Mutating a minibinder against a PemK family regulator

The starting design is a 70-residue helical minibinder that rests its first and third helices against the target, a PemK family transcriptional regulator from Bacillales. All structures and outcomes here are computed predictions, not measurements.

Target: MNRYQEYIRQCRANASHGEFFFAKFILPNGVPTERPVFVISDDNDKNDVVICVCTKHPPRDDSEFDYAINIRRKEGSLRTNKIYTVEREQLLNPIRYTIDPDDYTEIINKIKNAIRV

Starting design: MDEEDIKELLKDLRKRLINQYDWYDGKGISKEQIDKRLKKIYDYLEKKAGDLDFADVVELVDDFMMEFWE

The predicted pose of the binder on its target:
Amino acid sequence: MNRYQEYIRQCRANASHGEFFFAKFILPNGVPTERPVFVISDDNDKNDVVICVCTKHPPRDDSEFDYAINIRRKEGSLRTNKIYTVEREQLLNPIRYTIDPDDYTEIINKIKNAIRV
Amino acid sequence: MDEEDIKELLKDLRKRLINQYDWYDGKGISKEQIDKRLKKIYDYLEKKAGDLDFADVVELVDDFMMEFWE
Repeated sequence: MNRYQEYIRQCRANASHGEFFFAKFILPNGVPTERPVFVISDDNDKNDVVICVCTKHPPRDDSEFDYAINIRRKEGSLRTNKIYTVEREQLLNPIRYTIDPDDYTEIINKIKNAIRV
Repeated sequence: MDEEDIKELLKDLRKRLINQYDWYDGKGISKEQIDKRLKKIYDYLEKKAGDLDFADVVELVDDFMMEFWE
């Protein structure tokens, strides 16, 4: 394991609320994909982490849950109703990005609303 | 980072980008464009090998991967 891979291993193990990562998923058809994700759980579970998925597409016109984001000058959206528990090993590299506090507040409110009736 | 570490890193980045390219059925960036940009990064890192610290490499990887987010 080289120095960069060890760095990534430590980042995965310590991933916690408010951080962004690229993460890998296996689609139902077996195709691997990678997308930015927003970590919403704390670091108190050694194996799993809860995340919201980002997409390159702008917010859908009628969606209550899509939120426009600009991560390191790349426009897209965070889909606050796409909430998953994933293994920490599915996290890849961290994305060094500090979300604006107003955006953070709106995103958290949308996540809370996504899990309410 | 030494030259062998840099070569391993670039191989891993190439695999990640090619997987995304195959997933998009070639509608995104081409393999030729991926290899062209990886060569620029390799030449830069080789030229700066004694001057780049680990944090510089991490920053460069972050910027590179975000450029290809699709």

The binder's Phe54 and Val58 lie against the target's helical Tyr4 and Tyr7, while its Met65, Met66 and Trp69 gather around the target's Phe22. Acidic residues on the third helix pair with the target's Arg72 and Arg96.

The first mutant is N19D+E59D. Asn19, on the first helix, has no lasting contact, while Glu59, on the third, forms salt bridges with target Arg72 and Arg96. It ranks better and becomes the running best. Asp59 keeps both bridges and Asp19 finds no steady partner, so the contacts leave the gain unexplained.

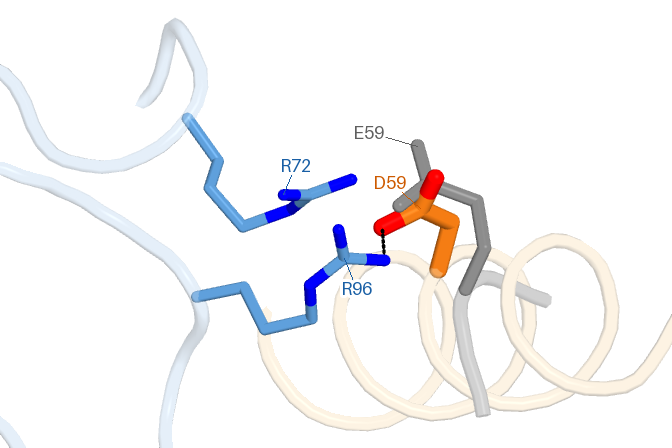
E59D beside Arg72 and Arg96, with the old side chain gray, the new one orange and target residues blue. Here and below, any dashes link polar atoms that lie close in one sampled model; a bond that most other predictions lack is treated as absent in the text.

V58N replaces a valine touching target Tyr4, Tyr7 and Arg96. Predicted affinity is far higher, and the mutation is kept. Asn58 hydrogen-bonds to the target's Tyr4, Asn93 and Pro94 backbone. Its amide probably satisfies polar groups that valine could only cover.

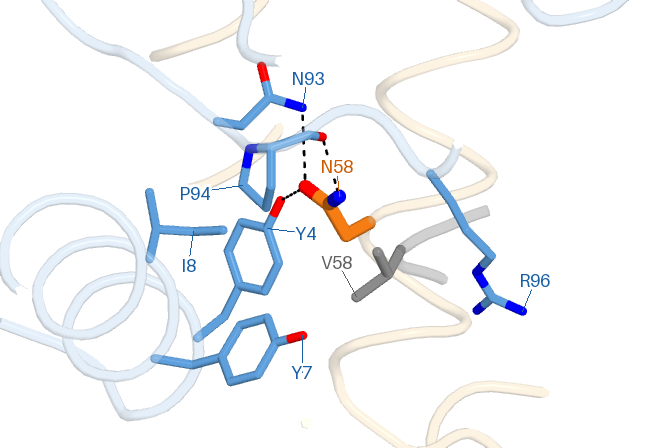
V58N among target Tyr4, Tyr7, Asn93, Pro94 and Arg96.

D59V changes the aspartate paired with target Arg72 and Arg96. The mutant ranks worse and is dropped. Val59 still touches Arg96 but cannot form salt bridges, suggesting that these arginines reward a negative charge here.

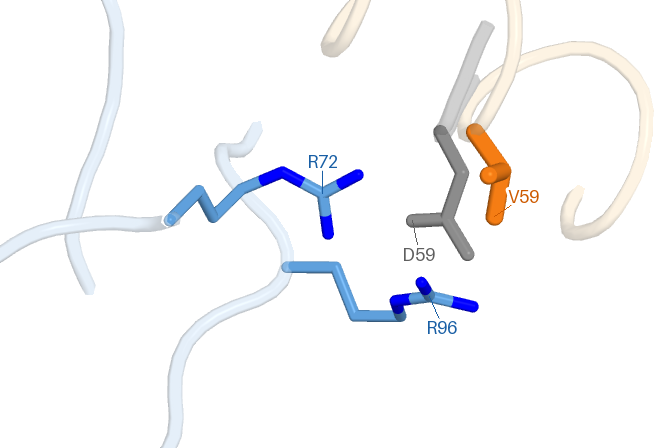
D59V with target Arg72 and Arg96.

F54N alters the third-helix ring lying against target Arg3, Tyr4 and Tyr7. The calculation strongly disfavors it and yields no reliable placement of the binder. A small polar amide is probably a poor cover for the tyrosine rings.

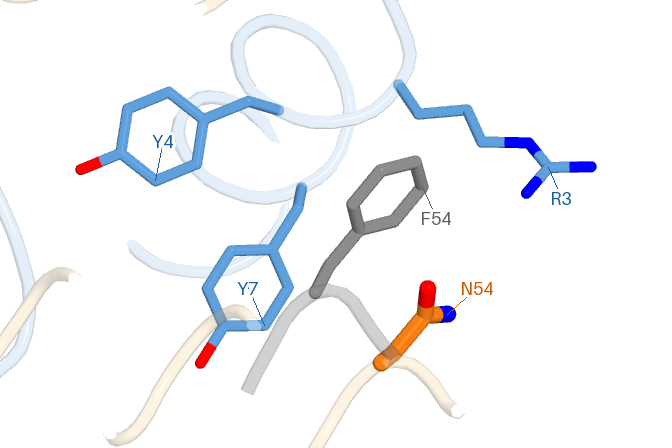
F54N with target Arg3, Tyr4 and Tyr7.

In D19L+N58S, Asp19 only grazes target Lys24 and Pro32, while Asn58 bonds to Tyr4, Asn93 and Pro94. Predicted affinity is much lower. Leu19 has no steady partner, and Ser58 keeps the Asn93 and Pro94 bonds but loses Tyr4. Serine may be too short, though either mutation could be responsible.

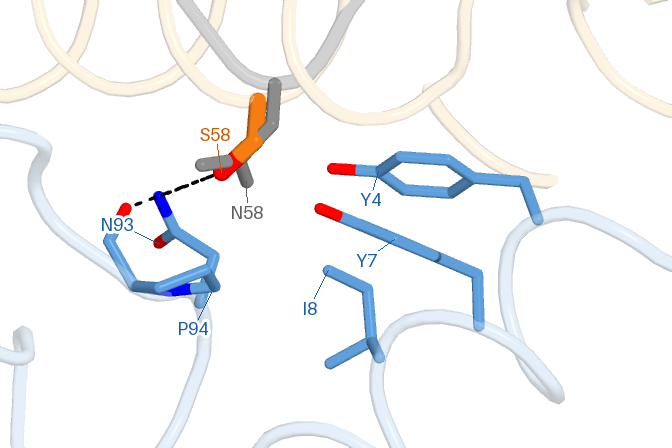
N58S with target Tyr4, Asn93 and Pro94.

W69T removes a large ring in the binder's tail that contacts target Pro36, Cys54, Thr55, Lys56 and Lys74. The ranking is essentially unchanged, so the running best stands. Thr69 only skims the target, while the binder's Asp19 gains a salt bridge to target Lys24. The tryptophan appears dispensable despite its reach.

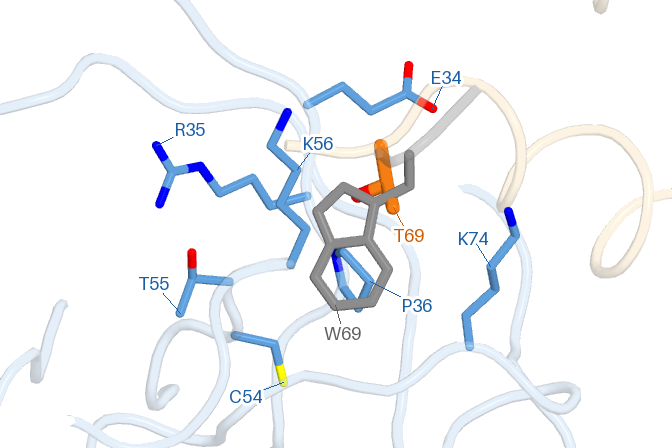
W69T near target Pro36, Cys54, Thr55, Lys56 and Lys74.

D5T changes a first-helix residue resting on target Asn2. Predicted affinity holds level, and the mutation is not adopted. Thr5 makes the same contact, which apparently needs no charge.

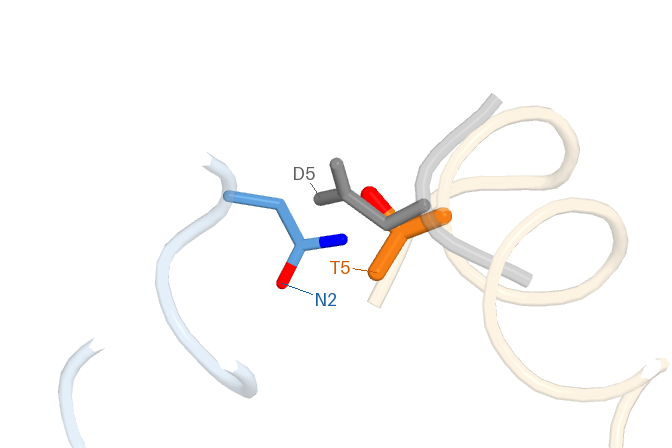
D5T beside target Asn2.

D5E+W69V+E70P revisits Asp5, by target Asn2, and Trp69, by Pro36 and Lys56, and changes Glu70, whose backbone bonds to Lys56. The calculation favors it, and all three mutations carry forward. Glu5 reaches the target's Arg3, Val69 touches Pro36 and Lys56, and Pro70 meets Arg35 and adds a backbone bond to Thr55. Proline may steady the tail, but no single mutation can be credited.

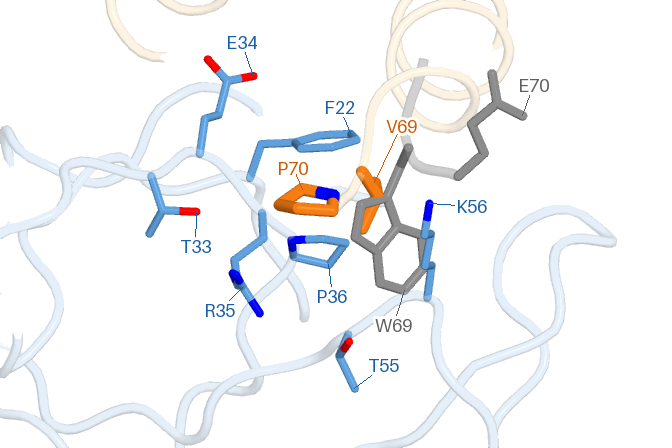
W69V and E70P near target Arg35, Pro36, Thr55 and Lys56.

R16L+Y24L+M66V changes Arg16, paired with target Glu34; Tyr24, just brushing Thr33; and Met66, nestled among Phe22, Pro36, Ile71, Arg72 and Lys74. It ranks far worse. The binder shifts, the Glu34 salt bridge disappears, and Val66 touches only the target's Arg72 and Arg73. Both the lost charge and the shorter side chain at 66 are plausible causes.

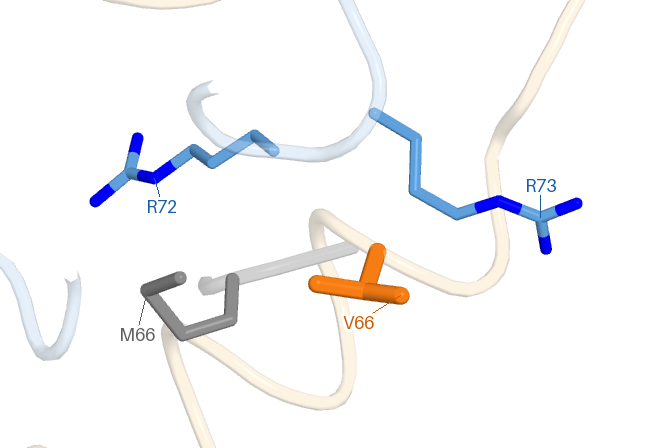
M66V with target Arg72 and Arg73, the old binder laid onto the new pose.

F54L returns to the ring against target Arg3, Tyr4 and Tyr7. It ranks about the same, and Phe54 stays. Leucine keeps these contacts, so, given the asparagine result, nonpolar bulk seems to matter more than aromaticity.

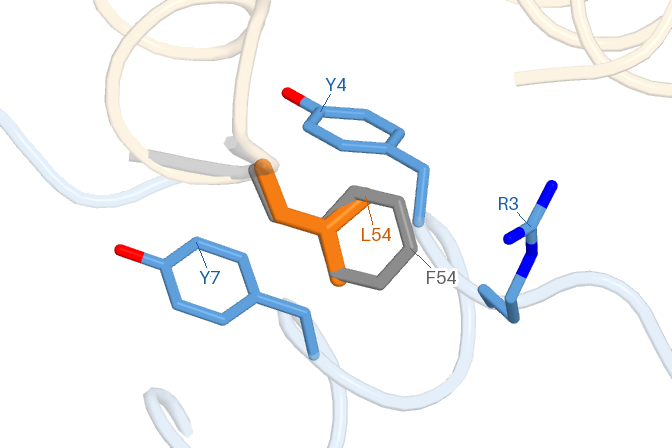
F54L with target Arg3, Tyr4 and Tyr7.

M66I+E67N alters Met66, in the target's Phe22 and Ile71 patch, and Glu67, which lightly meets Lys74. Predicted affinity falls sharply. The binder shifts again, leaving Ile66 touching only target Arg72 and Asn67 bonded to Arg73. Isoleucine, like valine, branches near the backbone and may fit poorly here, though neither is tested alone.

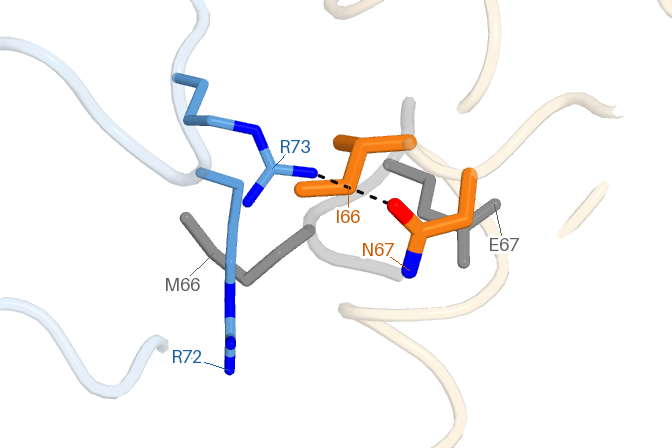
M66I and E67N with target Arg72 and Arg73, the old binder laid onto the new pose.

E5D+V57P+N58D changes Glu5, by target Asn2 and Arg3; Val57, against Tyr4; and Asn58, bonded to Tyr4, Asn93 and Pro94. It is heavily disfavored, with no dependable binding arrangement. Proline may disturb the third helix, and aspartate cannot donate a side-chain hydrogen bond to the Pro94 backbone.

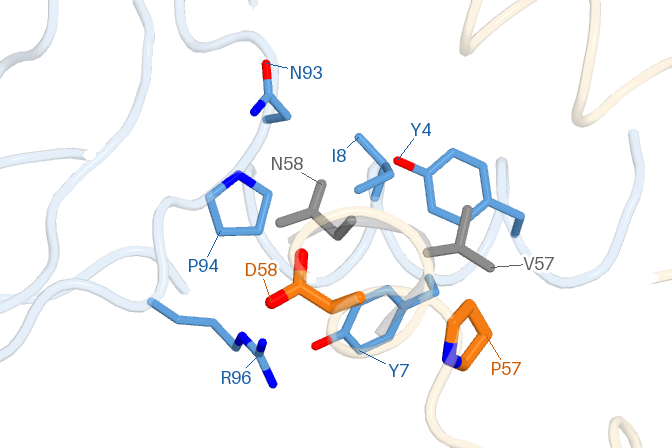
N58D and V57P near target Tyr4, Tyr7, Asn93 and Pro94.

F54V+P70E replaces Phe54, on the target's tyrosines, and Pro70, against its Arg35. The pair ranks worse. Val54 retains the same partners with less bulk, while Glu70 keeps the backbone bonds but loses Arg35. Either difference might explain the decline.

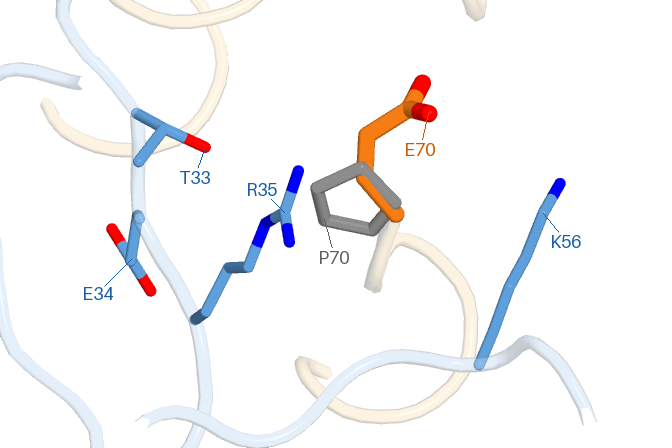
P70E near target Glu34, Arg35 and Lys56.

In E8H+W23K+M65I, Glu8 grazes target Asn2, Trp23 on the first helix covers Lys24, Pro32, Thr33 and Glu34, and Met65 touches Phe22. Predicted affinity is far lower. His8 bonds to target Gln5 and Ile65 keeps Phe22, but Lys23 makes no lasting contact. Losing the broad ring is a likely, though unisolated, cause.

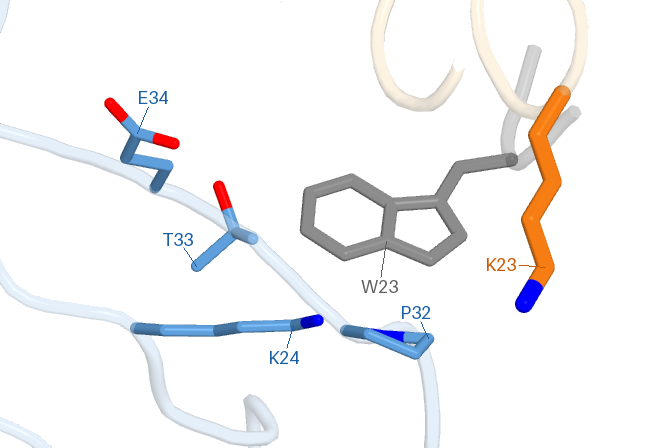
W23K with target Lys24, Pro32, Thr33 and Glu34.

A55G+D62S+M66L changes three third-helix residues: Ala55, whose backbone bonds to target Arg96; Asp62, by Phe22, Asn93 and Ile95; and Met66, in the Phe22 patch. It ranks better and becomes the running best. Gly55 keeps its bond, Ser62 adds one to the target's Pro94 backbone, and Leu66 holds most of methionine's contacts. The new bond may help, but the mutations' shares are unknown.

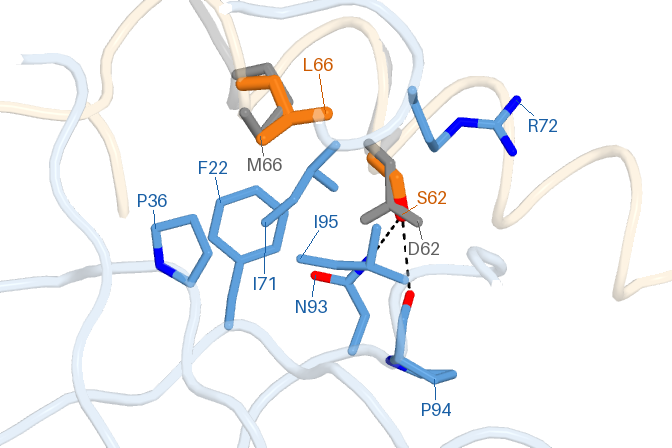
M66L and D62S among target Phe22, Ile71, Asn93, Pro94 and Ile95.

D59L+L66K replaces Asp59, paired with target Arg72 and Arg96, and Leu66, against Phe22, Ile71, Arg72 and Lys74. The calculation strongly disfavors it and cannot place the binder with confidence. Removing an acid and adding a base beside these positive residues probably compounds the loss of nonpolar contact at 66.

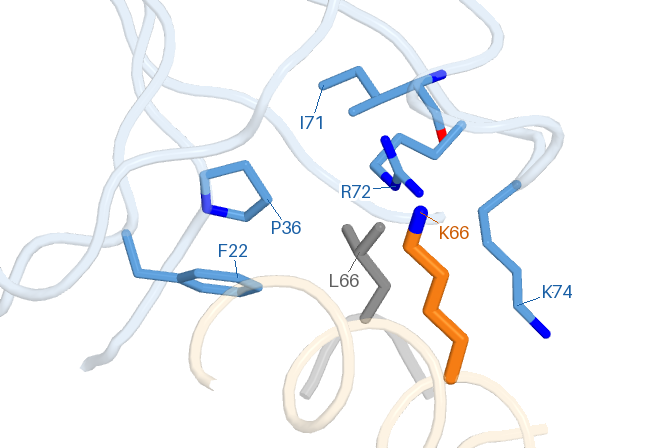
L66K near target Phe22, Ile71, Arg72 and Lys74, the variant laid onto the earlier design's pose.

W23Q+F54M+P70W changes Trp23, over target Lys24 and Pro32 to Glu34; Phe54, on the tyrosines; and Pro70, by Arg35. Predicted affinity is lower. Gln23 bonds to the target's Pro32 backbone and Thr33, Met54 keeps its partners, and Trp70 spreads across Pro36, Lys56, Lys74 and their neighbors. These additions may not offset the rings lost at 23 and 54.

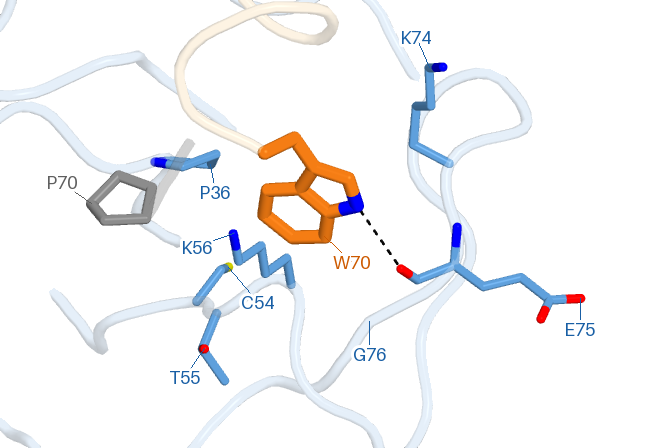
P70W near target Pro36, Lys56, Lys74 and Glu75, the old binder laid onto the new pose.

The best design overall carries D5E+N19D+A55G+V58N+E59D+D62S+M66L+W69V+E70P. It ranks far better than the start, and its interface is predicted with confidence.

Final design: MDEEEIKELLKDLRKRLIDQYDWYDGKGISKEQIDKRLKKIYDYLEKKAGDLDFGDVNDLVSDFMLEFVP

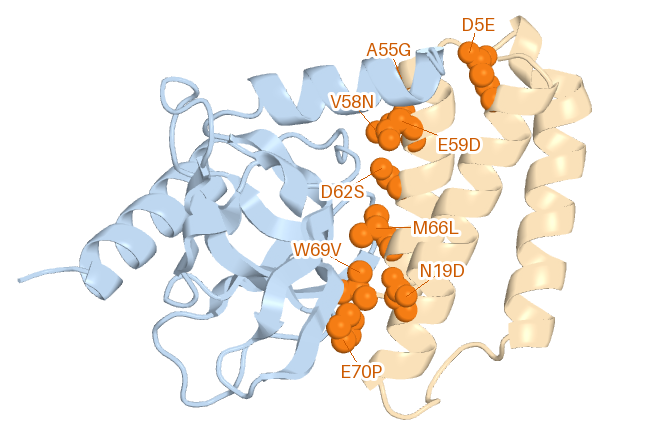
The final complex, with the target pale blue, the binder pale orange and side chains that differ from the start as orange spheres.

Against this target, the predictions favor a third helix with phenylalanine or leucine at 54 to cover the target's Tyr4 and Tyr7, asparagine at 58 to bond with Tyr4, Asn93 and Pro94, and an acid at 59 between Arg72 and Arg96. With less certainty, because the mutations come in groups, they favor leucine or methionine at binder position 66 against target Phe22 and Ile71, serine at 62, proline at 70, and keeping the binder's Arg16 and Trp23 by the target's Glu34. Positions 5 and 69 are tolerant. The predictions argue against a small polar residue at 54 or a nonpolar one at 59 and, more tentatively, against proline at 57 and valine, isoleucine or lysine at 66.